Student: What chemical problem does this site on the Bryobacteraceae tetratricopeptide repeat protein pose?

Tutor: Its helices mix hydrophobic side chains with arginines and glutamates, so a binder must cover greasy patches while accommodating charge. The structures here are predicted, and every binding verdict is computed from their interfaces, not measured.

Student: Here are the sequences, each numbered sequentially rather than by an antibody scheme.

Target: MSRLEAVRALVAQDPTNSRIRFMLCMEYLGASDWQQAVSELKELLARDANYVAAYYQAGRASEELGEEDAARAFYRDGIDAARRTGDAHALSELQAALDILG

Starting nanobody: QVQLVESGGGLVQAGDSLTLSCAASGRTFRFASMGWFRQHPGKEREFVASISARGVSTYYADSVKGRFTISRDDVKNMVYLQMNSLKPEDTAVYYCAANFGFFLDEENEESAYWGQGTQVTVSS

The predicted pose of the binder on its target:
Amino acid sequence: MSRLEAVRALVAQDPTNSRIRFMLCMEYLGASDWQQAVSELKELLARDANYVAAYYQAGRASEELGEEDAARAFYRDGIDAARRTGDAHALSELQAALDILG
Amino acid sequence: QVQLVESGGGLVQAGDSLTLSCAASGRTFRFASMGWFRQHPGKEREFVASISARGVSTYYADSVKGRFTISRDDVKNMVYLQMNSLKPEDTAVYYCAANFGFFLDEENEESAYWGQGTQVTVSS
């Protein structure tokens, strides 16, 4: 069984677990399956709007797809989530990513 | 999907320098924040240094600021810890760590991937 198949099975067993779904998203990101990574990150964020790292990685995957407006939107939404959760490190990294993208 | 292997530990004298290396496997390395933690005998693992996924930000524990430098090489998938002016209190097992958040510290280490550790011993 591949690692991707194993993580998919974990998600199936606990489909509302944000951390497990984030693991799945990272498997797609590692396979350069940017579209599938973004799809899964959107599903995660629909259930857990405060999972700040998901906004960052969705922005990164959107940049790989050449979808800069989508990337900016993810980074801005991530900044809002970082403020809501008081995550100063996340805020700094998300702002830097947005600044680089312009 | 991150596997980490540390190297470069050993026995050195106080005042010496040592470079730890961490080889990361997997294509997700450039998306990960990387860090070093250490565990003194009989104590909890403590934060040493971290570097963000894009290498823009570095963070250090107060006890190592000015002596230790973290760096990353995304072409070679390597993370380094340059340790200068070593002291006996730097004696510990040093662990390389990664996560896909923004920053590694003692508060978010439970989501991290860990290496097996490398022993550093500094004699007086």
């Amino acid at each position: 069984m591949s690692r991707l198949e194993a993580v998919r099975a974990l998600v199936a067993q606990d489909p509302t677990n944000s951390r497990i779904r984030f693991m799945l998203c990272m498997e797609y990101l590692g396979a350069s399956d940017w579209q599938q990574a973004v799809s899964e990150l959107k599903e995660l964020l629909a259930r857990d709007a405060n999972y700040v790292a998901a906004y960052y990685q969705a922005g990164r995957a959107s940049e790989e797809l050449g979808e800069e407006d989508a990337a900016r939107a993810f980074y801005r939404d991530g900044i809002d989530a970082a403020r809501r959760t008081g995550d100063a490190h996340a805020l700094s990294e998300l702002q830097a990513a947005l600044d680089i993208l312009g | 999907q991150v596997q980490l292997v540390e190297s470069g530990g050993g026995l050195v004298q106080a005042g010496d320098s040592l470079t730890l290396s961490c080889a990361a496997s997997g294509r997700t390395f450039r998306f990960a924040s990387m860090g070093w933690f250490r565990q003194h005998p009989g104590k909890e693992r403590e934060f040493v240094a971290s570097i963000s996924a894009r290498g823009v930000s570095t963070y250090y524990a107060d006890s190592v600021k000015g002596r230790f430098t973290i760096s990353r090489d995304d072409v070679k998938n390597m993370v380094y810890l340059q340790m200068n002016s070593l002291k006996p209190e730097d004696t510990a097992v040093y662990y390389c760590a990664a996560n896909f958040g923004f920053f590694l510290d003692e508060e978010n280490e439970e989501s991290a991937y860990w290496g097996q550790g490398t022993q550093v011993t500094v004699s007086s």

How does the binder fare with R30L+S52R+G101E?

Tutor: Predicted binding is greatly reduced, with no reliable pose. Leucine cannot keep binder R30's salt bridge to target E64, and two small residues near the target become large and charged. Any of these could be responsible, and the start remains the running best.

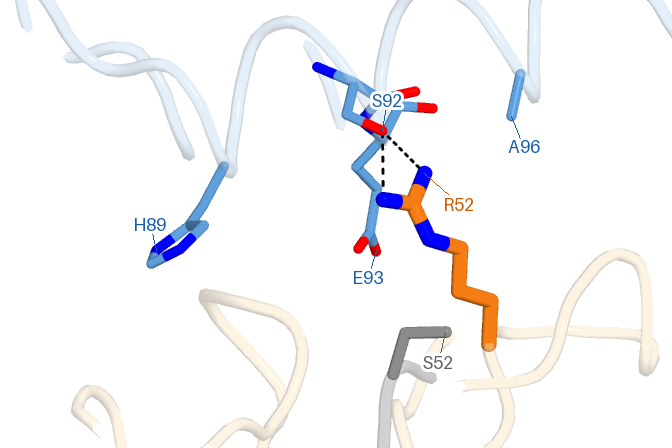
Binder S52R near target H89 and E93, with the old side chain gray, the new orange and target residues blue. Dashes in these pictures mark polar contacts in a single prediction; only those that persist from model to model count as bonds in the text.

Student: What about R27Y+F100V?

Tutor: The pair is predicted to be damaging and is dropped. Binder R27 only grazes the target, whereas F100 in CDR3 rests on target F22 and M26. Valine may cover them poorly, but the mutant's placement is uncertain.

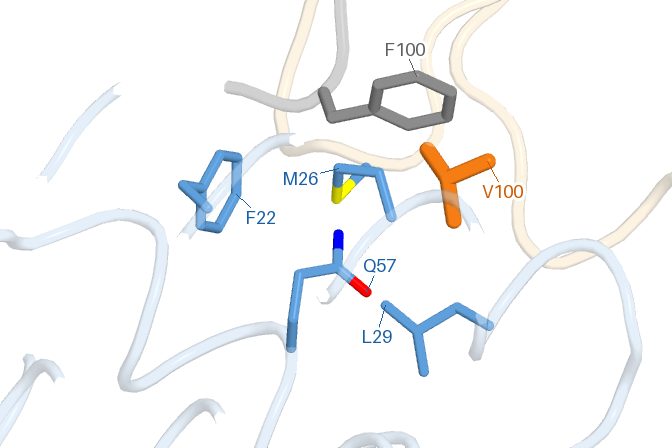
Binder F100V with target F22, M26, L29 and Q57.

Student: And T28A+F100N+F102L+E110D?

Tutor: This mutant is superior by the score and becomes the running best. Binder N100 keeps the backbone hydrogen bond to target Q57, and L102 retains most of the phenylalanine's packing, including target Y56 and A90. Binder Y59 gains a hydrogen bond to target E93. A28 and D110 contribute little contact, and no substitution can be singled out.

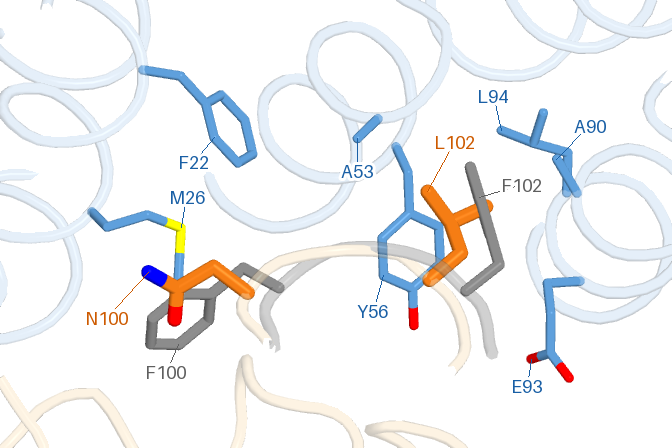
Binder F102L and F100N with target F22, M26, Y56 and A90.

Student: What does G101N+L102I do?

Tutor: It reduces predicted binding and is discarded. Binder N101 finds no steady partner, while I102 trades target L94 for V52. Isoleucine's branching or the loss of glycine's flexibility may strain CDR3.

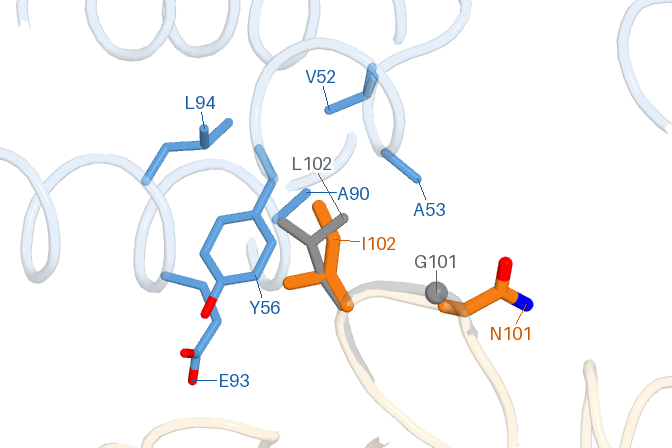
Binder L102I and G101N near target V52, A53 and L94.

Student: How about R54M+S57T+N100G?

Tutor: Predicted binding is essentially unchanged, so the running best stands. The pose shifts, and binder M54 in CDR2 packs against target Y56, A96 and A97, giving up arginine's salt bridge to E63 but escaping its like charge with R60. Binder T57 loses the hydrogen bond to target E93, and G100 leaves target M26. Gains and losses may cancel.

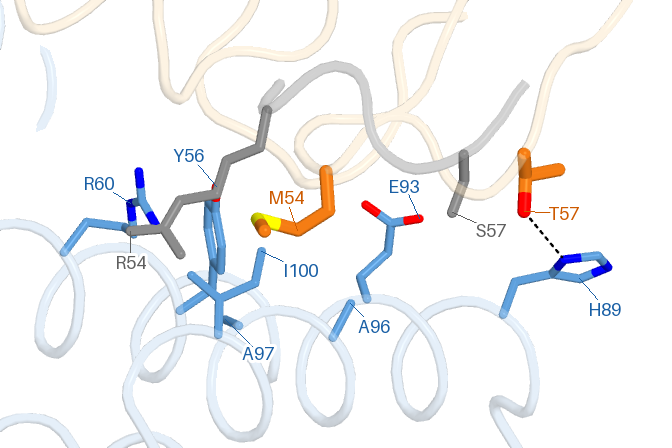
Binder R54M and S57T with target Y56, R60 and E93.

Student: And S52T+E107D+S111L?

Tutor: These are predicted to be advantageous, giving a new running best with a shifted pose. Binder T52 keeps its hydrogen bond to target E93 and adds packing there. L111 in CDR3 meets target M23, a natural hydrophobic partner, and makes a backbone hydrogen bond to R3. Binder D107 merely brushes target R19.

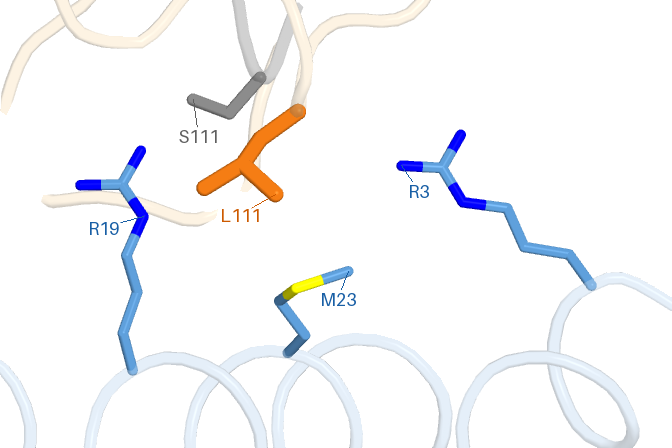
Binder S111L near target R3, R19 and M23, with the old binder laid onto the new pose.

Student: What happens with F31L+A53K+F103T?

Tutor: The mutant is far inferior by the score, lacks a dependable pose and is rejected. Binder F31 packs on target W34 and F103 on H89, and both shrink. Lysine at binder position 53 could also be repelled by target R60.

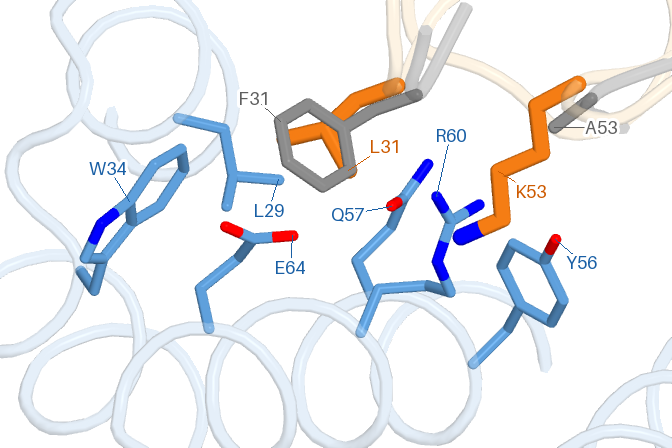
Binder F31L and A53K near target W34, Y56 and R60, laid onto the earlier design's pose.

Student: What about T52I+S57G+N108R+Y113F?

Tutor: Predicted binding is sharply reduced, with no trustworthy placement, so we keep the running best. Binder T52 and S57 both hydrogen-bond to target E93, and removing both hydroxyls plausibly leaves that carboxylate unsatisfied. The two CDR3 substitutions could also contribute.

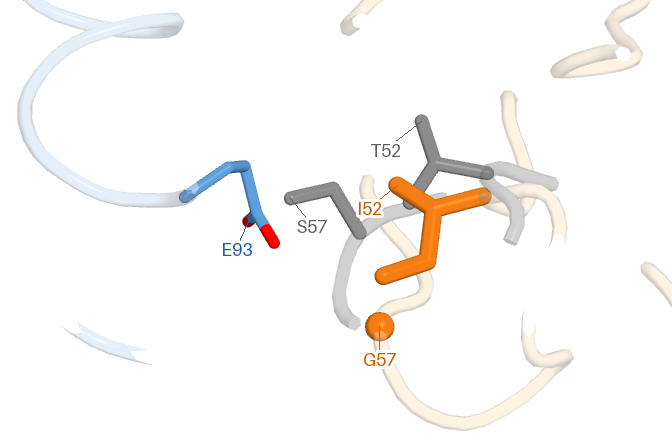
Binder T52I and S57G beside target E93.

Student: And R27L+A53L+L111I?

Tutor: The combination is predicted to be severely damaging and is set aside. Binder L53 packs against target Y56, but L27 loses target G30, and I111 loses M23 and R3. Side-chain shape may matter at 111, beyond hydrophobicity.

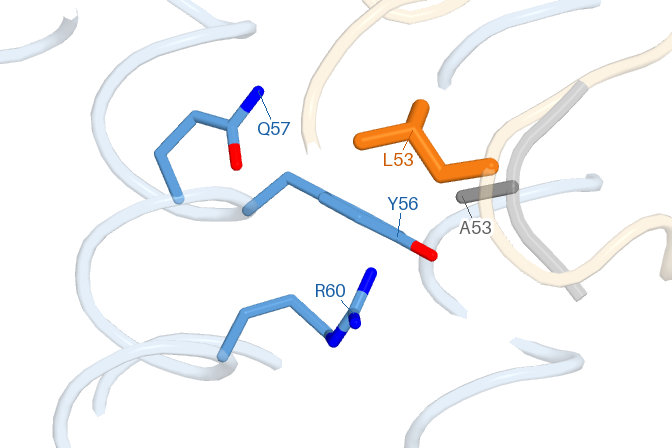
Binder A53L with target Y56, Q57 and R60.

Student: How does R27M+N108F compare?

Tutor: It is far inferior by the score and is not kept. No convincing pose emerges. Binder R27 packs only on target G30, and N108 has no steady partner, so the contacts do not explain such a loss.

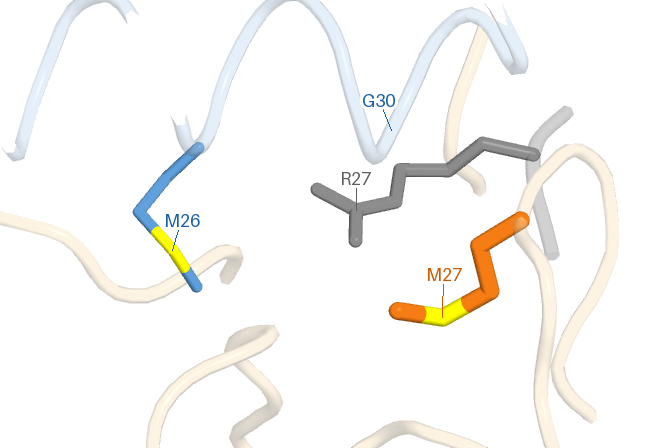
Binder R27M near target M26 and G30.

Student: What about F31L+N100F?

Tutor: Predicted binding is improved, making this the running best. Binder F100 spreads across target M26, L29, G30 and Q57, a largely nonpolar surface suited to a ring. L31 in CDR1 keeps target W34 and R60 and gains a backbone hydrogen bond to Q57. Binder R27 takes over the salt bridge to target E64 from R30. Evidently F31L can work in different company.

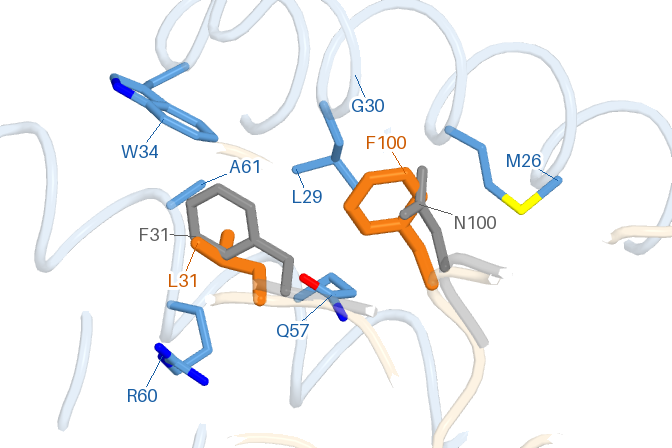
Binder F31L and N100F with target M26, L29, W34 and Q57.

Student: And Y59P+D110G?

Tutor: That pair is predicted to be damaging, so it goes no further. Proline loses binder Y59's hydrogen bond and packing with target H89, and glycine loses D110's salt bridge to target R19. Binder R27 also releases target E64.

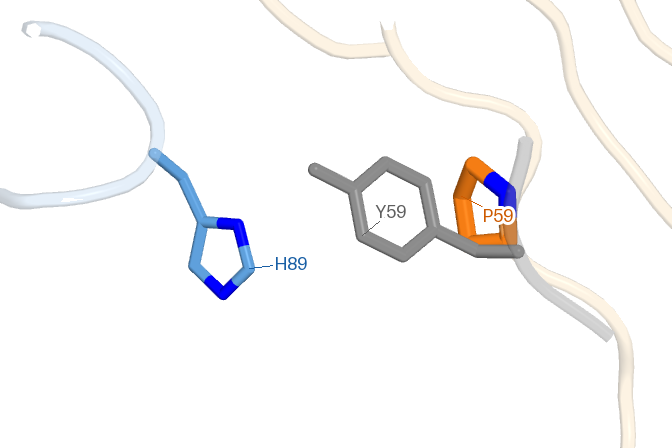
Binder Y59P beside target H89.

Student: What does L31Q+L102D give?

Tutor: Predicted binding is drastically reduced, without a credible pose, and both leucines stay. Binder L31 packs on target W34, and L102 on target V52, A53, Y56 and A90. Burying polar groups there, especially a carboxylate near target E93, is probably costly.

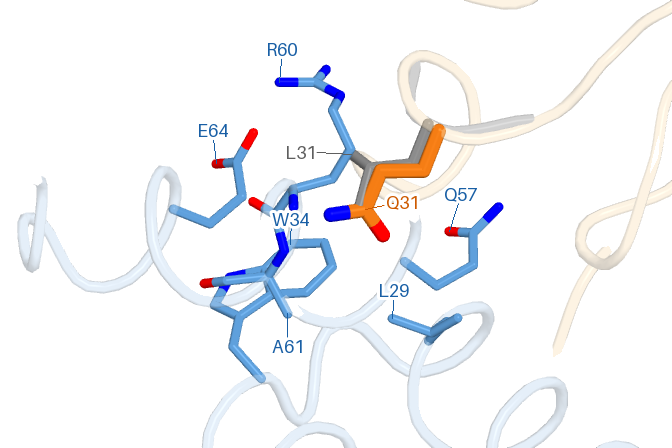
Binder L31Q near target L29, W34 and R60.

Student: How about G55A+G101D+F103I?

Tutor: By the score this mutant is superior, and it becomes the running best. Binder I103 packs on target H89, where F103 no longer holds steady contact. A55 has no stable partner, and D101 only skims target F22 and A53. The new packing may explain the gain, though nothing isolates it.

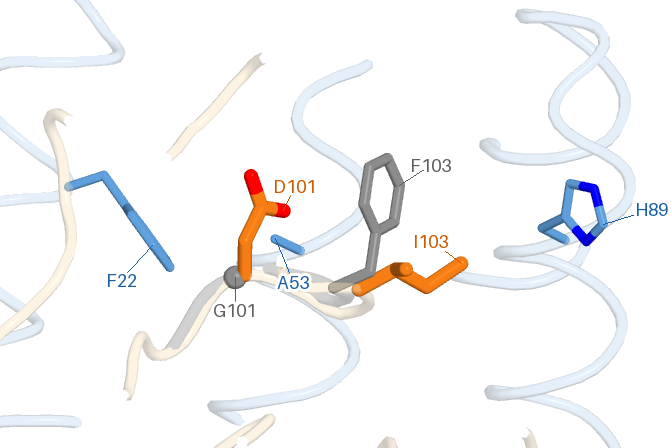
Binder F103I and G101D with target F22, A53 and H89.

Student: And L31F+S57E+F100L?

Tutor: These are predicted to be highly damaging, leave the pose unresolved and are rejected. Binder S57's hydrogen bond to target E93 gives way to a likely repulsion, and leucine may cover less than F100. Binder F31 appears in earlier running bests, so it is a weaker suspect.

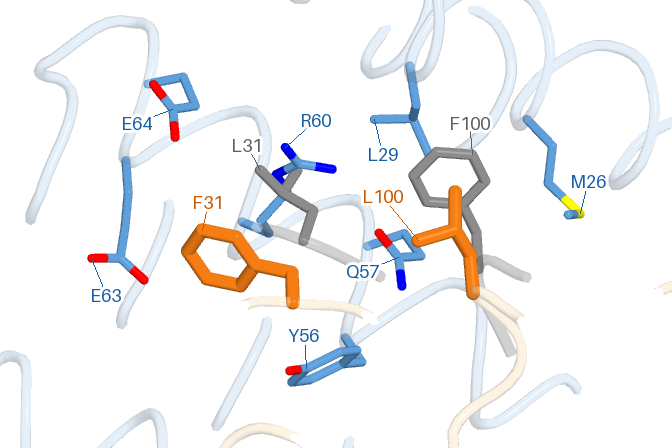
Binder F100L and L31F near target M26, L29 and R60.

Student: What about R30K+T52V+N108A?

Tutor: Predicted binding is greatly reduced, so it is discarded. Binder K30 gains a salt bridge to target E64, but R27 loses its own. Valine at binder position 52 still packs on target E93 yet cannot hydrogen-bond, suggesting that threonine's hydroxyl matters. Binder A108 stays peripheral.

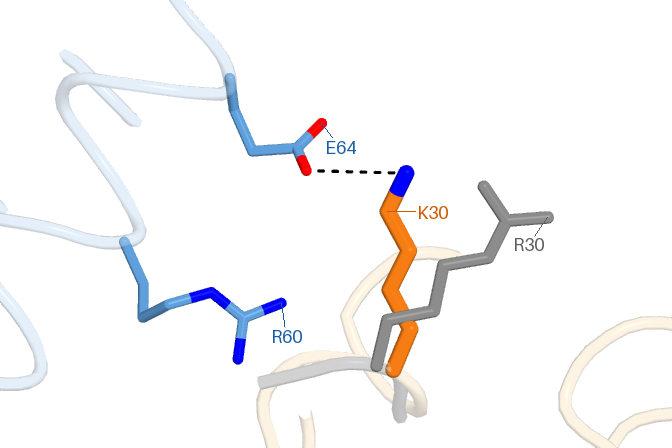
Binder R30K with target R60 and E64.

Student: Which design is best overall?

Tutor: The mutant that adds G55A+G101D+F103I, far superior to the start by the score and with a confidently predicted interface.

Final nanobody: QVQLVESGGGLVQAGDSLTLSCAASGRAFRLASMGWFRQHPGKEREFVASITARAVSTYYADSVKGRFTISRDDVKNMVYLQMNSLKPEDTAVYYCAANFDLILDEDNEDLAYWGQGTQVTVSS

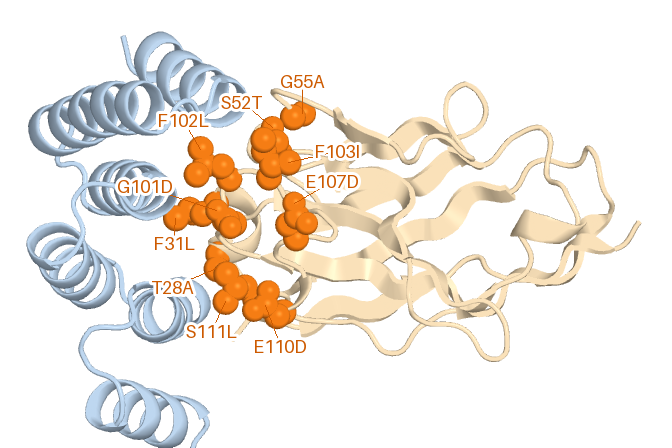
The final complex, target pale blue and binder pale orange, with side chains differing from the start as orange spheres.

Student: So what does this target want?

Tutor: The predictions favor hydrophobic binder side chains on its nonpolar patches: L31 on target W34, F100 over M26 and L29, L102 against Y56 and A90, I103 on H89, and L111 on M23. They also favor polar partners nearby: binder T52 and S57 for target E93, Y59 for H89, and salt bridges from binder R27 to target E64 and binder D110 to target R19.

They disfavor making binder positions 31 and 102 polar, removing the hydroxyls or adding negative charge near target E93, and replacing binder R27. Since substitutions always come in groups, each individual preference remains an inference.